Client: The target is an SCP2 sterol-binding domain-containing protein from a Chloroflexota bacterium.

Target sequence: MTDTTQAFFERLAARGYEPLLHSISGTIRWDIEDTGSWFVVVNNGSLTVSRDTTGADCVLACSREDFDRMVRGKQNPITLFMQGKMKITGNLGLALILQRLFPDESLSGTAQGKKERQ

Starting minibinder: SIKKKIKKFKKAAKKIEKILDENSDLSNDEIEKLWDEINDAFFEVRPSADSKKDKKLFSKVIKKMIKILLKMAKIMRKN

The two are predicted to dock like this:
């Protein structure tokens, strides 16, 4: 049975490229409760996901429940940081930019799942 | 152009920083609405990958966003 966290990172890896990140490079580590660490490497918009990278420019840590809400578009990661429910260390600028990897109900016209195929 | 989007962002940032500096009793909902406003303006600023000037301008936009974020977090953590 595939959990929501693993499914999200598998879909991210399958997507392979995020146009909004085309000028961005860096490595993000997600420490999601009870699932271990997930590494997303961004190279000028290209996305690679791994479980075994040894460095990160930015580390985000949150509960599994909060992560599930983010994947469903019900919670913004930066708002969780403001509330102290998400810990962010390292390059906070990367954390700001990575918000676009999650669906956002307030930006329904720009959500990846709502756009026609390109 | 990026300059037009940066001007829009700076106007929103100035307004929002003034609100944050002058109000110690903002609710979490009020802060989240202000965040949505500045975050929308932030994502309209889109540097060209091949422009060193755009990247420098974007870096300044990111620094301003971080400043606003930290002010908001300070208020929320006291609520």
């Amino acid at each position: 049975m595939t959990d929501t966290t693993q499914a999200f990172f598998e879909r991210l890896a399958a997507r392979g490229y995020e146009p909004l990140l085309h000028s961005i490079s860096g490595t993000i580590r997600w420490d999601i409760e009870d699932t271990g660490s997930w590494f997303v490497v961004v190279n000028n918009g290209s996305l690679t996901v791994s479980r075994d990278t040894t460095g990160a420019d930015c580390v985000l840590a949150c509960s599994r429940e909060d992560f599930d809400r983010m994947v469903r578009g019900k919670q913004n990661p930066i708002t969780l940081f403001m509330q102290g429910k998400m810990k962010i260390t390292g390059n906070l600028g990367l954390a700001l930019i990575l918000q676009r990897l999650f669906p956002d109900e307030s930006l329904s016209g720009t959500a990846q799942g709502k756009k026609e195929r390109q | 152009s990026i300059k037009k989007k940066i001007k829009k962002f700076k106007k929103a940032a100035k307004k929002i920083e003034k609100i944050l500096d002058e109000n110690s009793d903002l609710s979490n909902d009020e802060i989240e609405k202000l965040w949505d406003e500045i975050n929308d303006a932030f994502f309209e600023v889109r540097p060209s990958a091949d422009s060193k000037k755009d990247k420098k301008l974007f870096s300044k936009v990111i620094k301003k966003m971080i400043k606003i974020l930290l002010k908001m977090a300070k208020i929320m953590r006291k609520n």

Consultant: All structures and effects discussed here come from computational predictions assessed at the interface, not from measurements.

Client: What happens with F43L, I62T and M65L together?

Consultant: Predicted binding is reduced. In the binder's second helix, Phe43 lies against target Gln99 and Arg100, whereas the smaller leucine reaches only Arg100. In its third helix, Thr62 stays peripheral and Leu65 keeps target Leu96. Losing the ring may matter, but these swaps aren't separated.

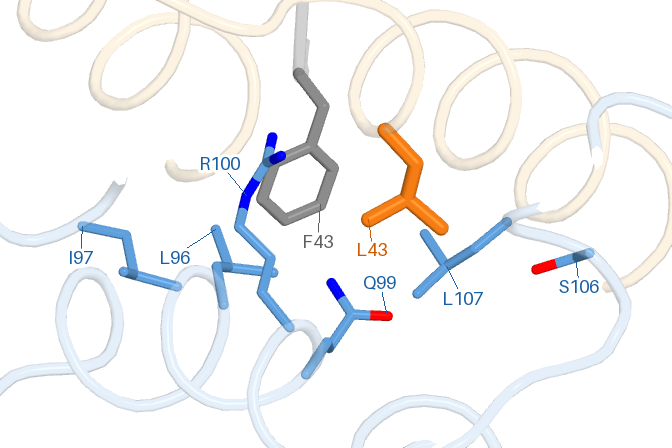
F43L near target Gln99 and Arg100, with the old side chain gray, the new one orange and target residues blue. Each close-up shows one of several predicted models, with close polar atoms joined by dashes; the discussion ignores those that don't recur across predictions.

Client: And R77F on the starting design?

Consultant: It is predicted to be very harmful. Arg77, late in the binder's third helix, hydrogen-bonds to the backbone of target Phe81 and Met82. Phenylalanine cannot donate those bonds and only grazes Met82, which probably explains the loss.

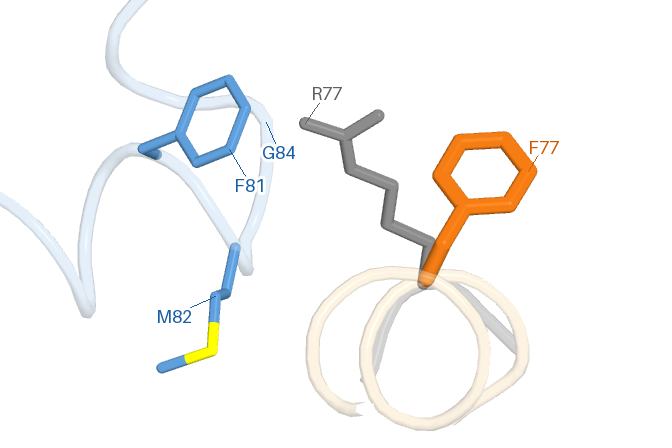
R77F with target Phe81, Met82 and Gly84.

Client: What about F58L, M72F and R77S?

Consultant: Predicted affinity decreases sharply. All sit in the binder's third helix. Ser77 seems too short to reach the target backbone, Leu58 gives up target Ile97, and Phe72 keeps target Met82. The blame may be shared, though arginine's bonds vanish again.

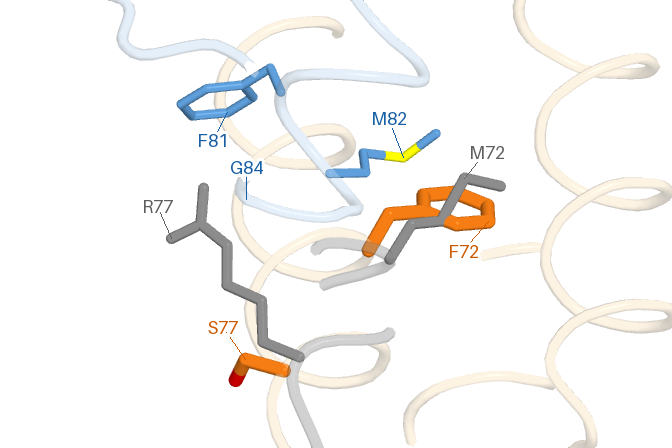
R77S and M72F with target Phe81 and Met82.

Client: How do R46H, D50K and I62T fare?

Consultant: They are predicted to be helpful, and this design becomes the incumbent. Arg46, in the binder's second helix, sat near the like-charged target Arg100. Histidine likely eases that repulsion, while hydrogen-bonding to the backbone of target Leu20 and nestling against Leu20, Ile24 and Ile97. The binder's loop residue Lys50 gains target His22, Thr62 stays marginal, and binder Trp35 gains a hydrogen bond to target Gln99. His46 is a plausible contributor, but isn't isolated.

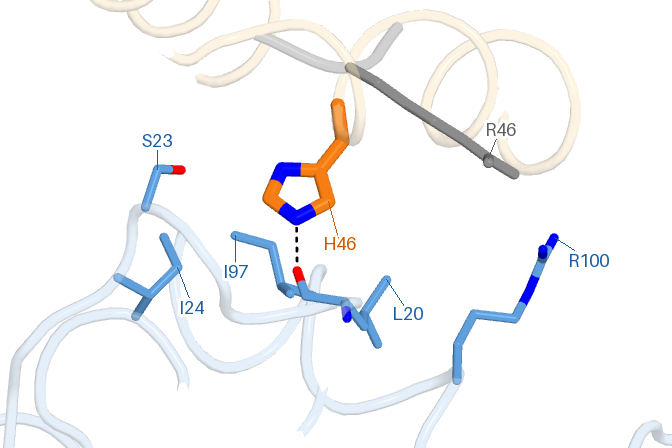
R46H with target Leu20, Ile24, Ile97 and Arg100.

Client: What does F43L alone do to that incumbent?

Consultant: It is predicted to destabilize the complex greatly. The binder's Phe43 now spans target Leu20, Ile97, Gln99 and Arg100, but leucine holds only a backbone hydrogen bond to Arg100. Binder Trp35 and His46 also lose their hydrogen bonds, suggesting the ring supports its neighbors.

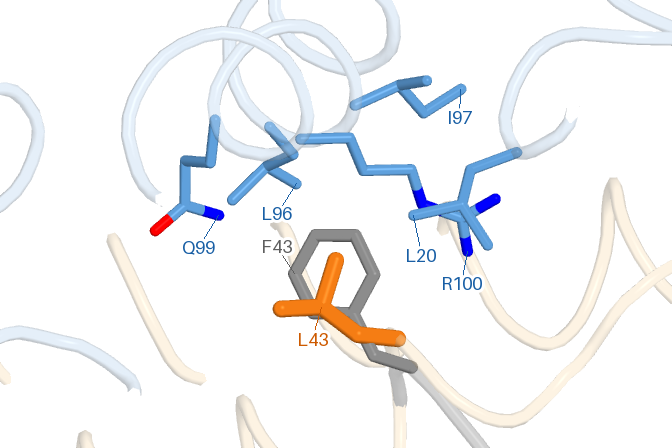
F43L with target Leu20, Ile97, Gln99 and Arg100.

Client: Suppose we make N39Q, F43W and L69Y?

Consultant: Predicted binding is reduced. The binder's Gln39 preserves a hydrogen bond to target Gln99, but Trp43 loses target Leu20 and Gln99. In the third helix, Tyr69 trades target Met82 for Leu96 and a hydrogen bond to Leu92's backbone. Binder Arg77 also loses its bond to Met82. The bulkier rings may disturb the fit.

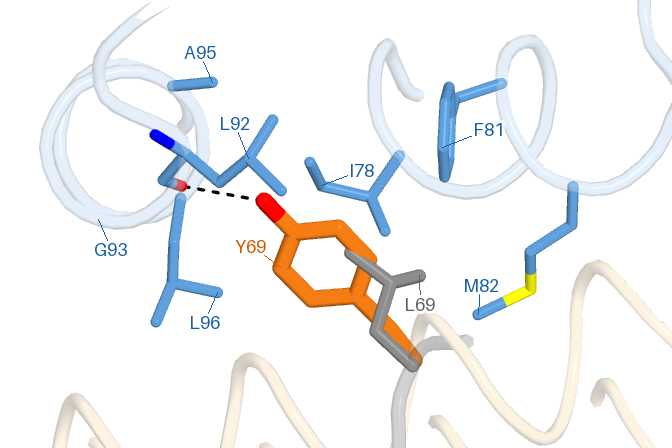
L69Y with target Ile78, Phe81, Met82, Leu92 and Leu96.

Client: What about P47A?

Consultant: Predicted affinity increases, so Ala47 joins the incumbent. The binder's Pro47 only brushed target His22, and alanine makes no lasting contact, so contacts don't explain the gain. Alanine may simply suit the end of the second helix better.

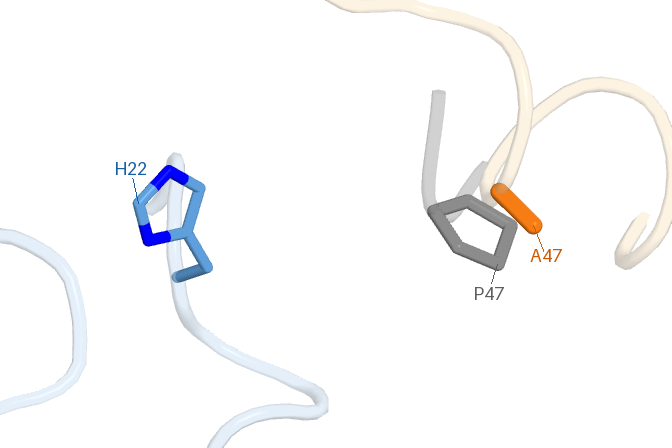
P47A with target His22.

Client: How about K5V, D36N and D40K?

Consultant: The set is predicted to be damaging. Binder positions 5 and 36 have no regular target partner before or after. Asp40, in the second helix, forms a salt bridge with target Arg100, which lysine abolishes. That charge reversal is the likeliest cause.

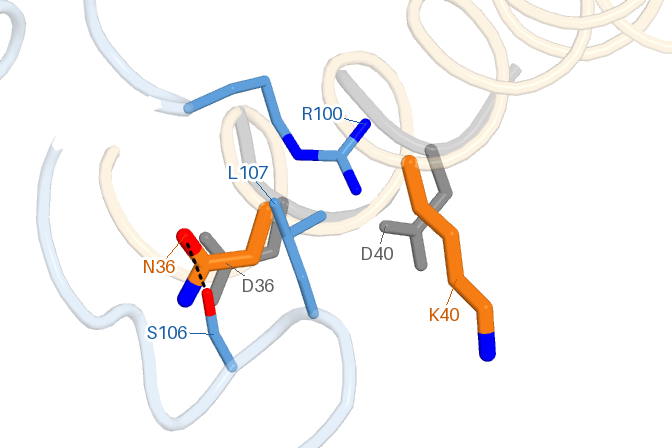
D40K and D36N with target Arg100, Ser106 and Leu107.

Client: And F58W, M65L and L69T?

Consultant: Predicted affinity decreases. Along the binder's third helix, Trp58 retains target Ile97 and Leu65 retains target Leu96. The smaller, more polar Thr69 keeps target Phe81 and Met82 but loses Ile78, perhaps underfilling that hydrophobic patch. The binder's Asp40 salt bridge also disappears.

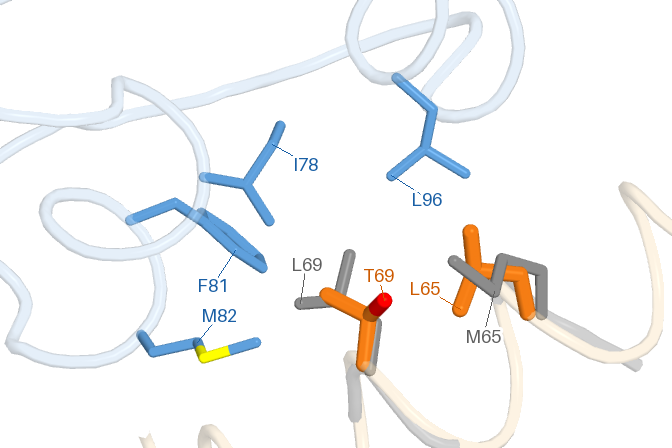
L69T and M65L with target Ile78, Phe81, Met82 and Leu96.

Client: What comes of I31V, F42M and K55E?

Consultant: They are predicted to be harmful. Phe42, in the binder's second helix, covers target Leu96 and Ile97, while methionine reaches only Leu96. Binder Val31 still skims target Met82, and Glu55 still meets target Ser23. Thinner hydrophobic coverage could contribute, as could binder Trp35 and Asp40 losing target Gln99 and Arg100, respectively.

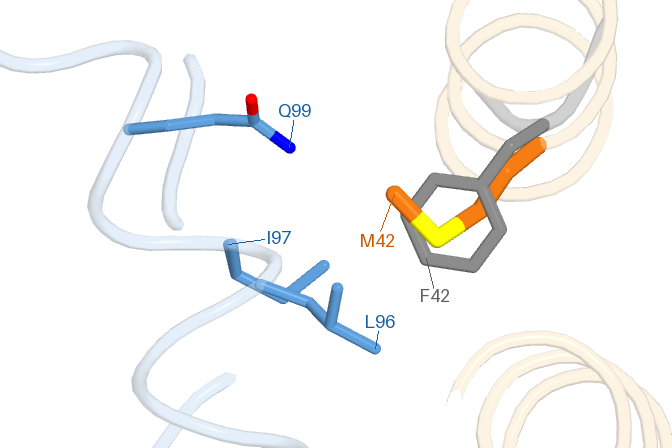
F42M with target Leu96, Ile97 and Gln99.

Client: And F42D by itself?

Consultant: Predicted binding is greatly reduced. Aspartate loses both target Leu96 and Ile97, and binder His46 loses its hydrogen bond to target Leu20. A short, charged side chain presumably cannot replace a ring on this greasy surface.

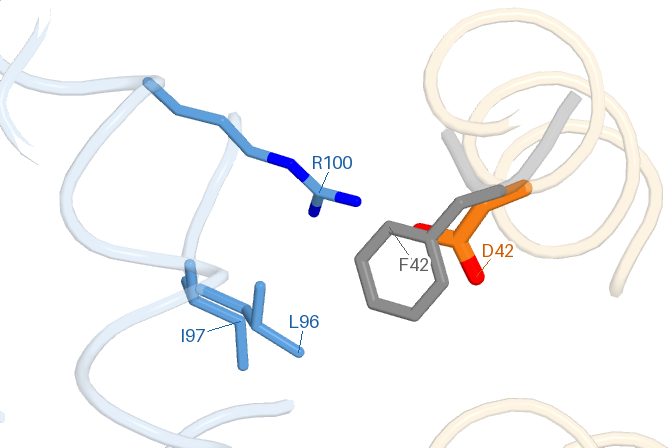
F42D with target Leu96, Ile97 and Arg100.

Client: What does M76I do?

Consultant: It is predicted to be harmless, with no clear gain, so the incumbent keeps Met76. Either side chain rests against target Met82 and Gln83 from the binder's third helix, suggesting that a similar-sized hydrophobic residue suffices.

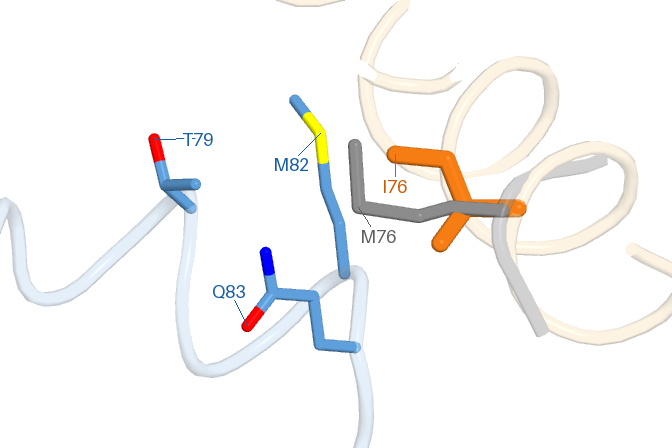
M76I with target Thr79, Met82 and Gln83.

Client: What about F43Y, L69E and L70M?

Consultant: They are predicted to be severely damaging. No reliable binding arrangement emerges, so new contacts can't be described. The binder's Leu69 lay against target Ile78, Phe81 and Met82, where glutamate's charge would probably be costly. Yet the swaps also alter Phe43 and Leu70, which touched target Phe81, so the cause is uncertain.

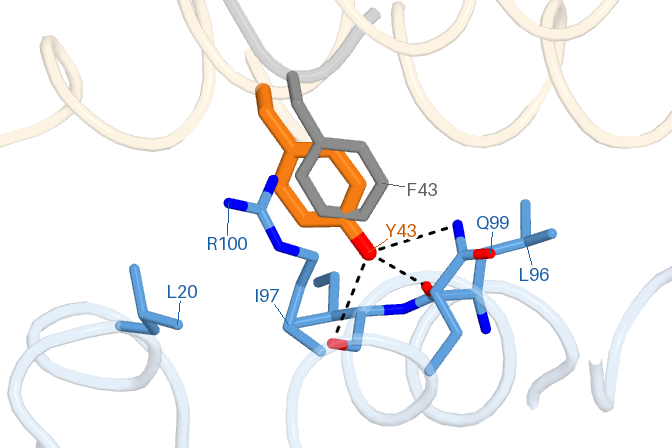
F43Y with target Leu20, Ile97, Gln99 and Arg100.

Client: How does M72V fare?

Consultant: Predicted binding is essentially unchanged, and the incumbent stands. Valine, like methionine, touches target Met82 from the binder's third helix. Binder Ala73 gains target Phe81 while Trp35 loses target Gln99, so that hydrogen bond alone seems not to be decisive.

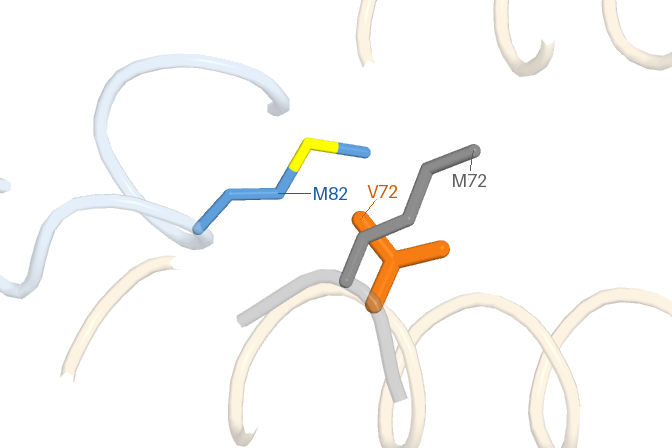
M72V with target Met82.

Client: And F43M?

Consultant: It is predicted to destabilize the complex. Methionine keeps target Gln99 and Arg100 but misses Leu20 and Ile97, and binder Trp35 and His46 lose their hydrogen bonds. A flexible chain apparently can't cover the ground that the flat ring does.

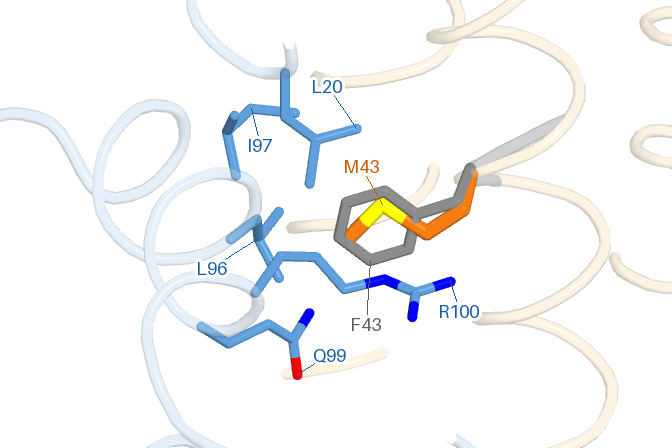
F43M with target Leu20, Ile97, Gln99 and Arg100.

Client: What happens with H46A, K55Q and I66N?

Consultant: Predicted affinity falls steeply. The binder's Ala46 loses both the bond to target Leu20's backbone and the contact with Ile97. In the third helix, Gln55 keeps target Ser23, and Asn66 still meets target Leu92, though now with a polar group against a hydrophobic one. Both Ala46 and Asn66 are plausible causes.

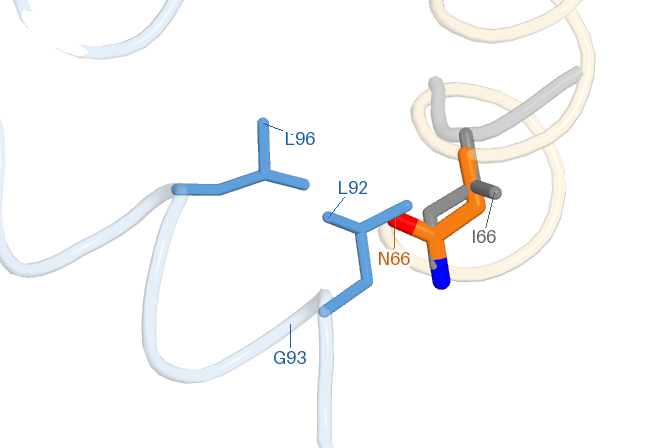
I66N with target Leu92, Gly93 and Leu96.

Client: How about K5I, F43L and M65Q?

Consultant: The combination is predicted to be harmful. The binder shifts on the target, and its Asp40 salt bridge breaks. Its Leu43 retains only target Arg100, Gln65 brings a polar amide against target Leu96, and Ile5, in the first helix, stays clear of the interface. Leu43 is suspect, given its earlier showing alone.

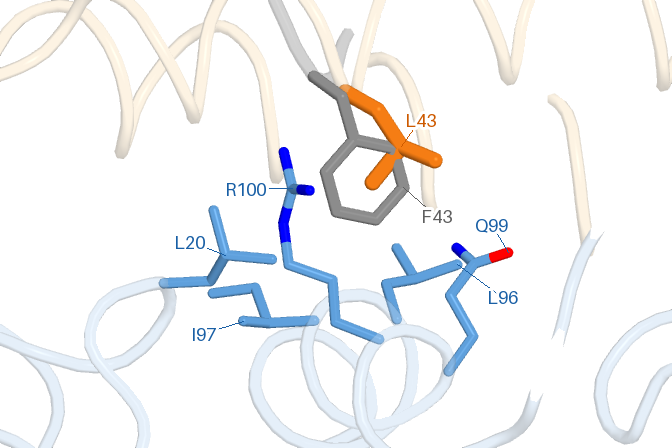
F43L with target Leu20, Leu96, Gln99 and Arg100.

Client: And F43L alone, now that the incumbent carries Ala47?

Consultant: Predicted binding is reduced, though less dramatically than with Pro47. Leucine keeps target Gln99 and Arg100 but loses Leu20 and Ile97. Binder His46 gains a hydrogen bond to Arg100, while Asp40 loses its salt bridge there. Again, leucine seems too small to span the site.

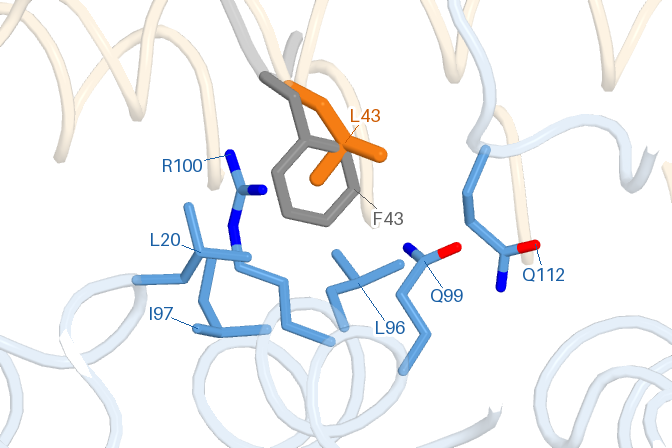
F43L with target Leu20, Ile97, Gln99 and Arg100.

Client: Which design comes out best overall?

Consultant: The one carrying R46H, P47A, D50K and I62T. Its predicted binding is greatly improved over the start, and its modelled interface is confident.

Final sequence: SIKKKIKKFKKAAKKIEKILDENSDLSNDEIEKLWDEINDAFFEVHASAKSKKDKKLFSKVTKKMIKILLKMAKIMRKN

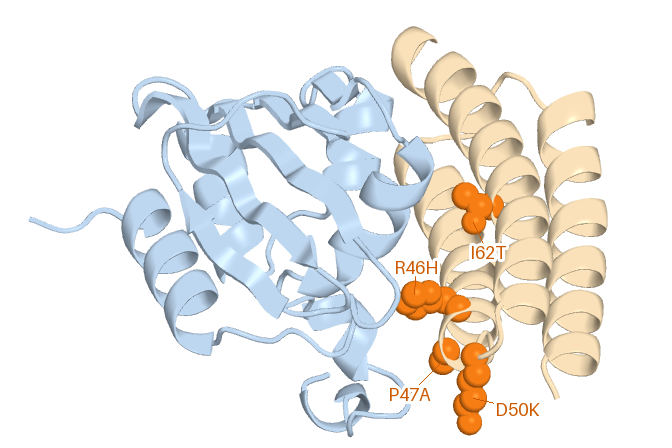
The whole final complex, with the target pale blue, the binder pale orange and side chains that differ from the start as orange spheres.

Client: So what does this target want from a binder?

Consultant: The predictions favor a hydrophobic face on the second and third helices, edged with well-placed polar groups. Single swaps give the firmest support to Phe42 over target Leu96 and Ile97, Phe43 across target Leu20, Ile97, Gln99 and Arg100, and Arg77 bonding to the backbone of target Phe81 and Met82. They also favor alanine over proline at binder position 47, while 72 accepts valine and 76 isoleucine.

Combined swaps suggest keeping His46 beside target Leu20, the acidic Asp40 opposite target Arg100, Leu69 against target Ile78, Phe81 and Met82, and hydrophobic residues at binder positions 58, 65 and 66. The binder's Trp35 makes broad contact but is never varied. The predictions argue against giving up the rings at 42 and 43 or the arginine at 77 and, more tentatively, against burying charge in the hydrophobic patches or placing positive charge near target Arg100.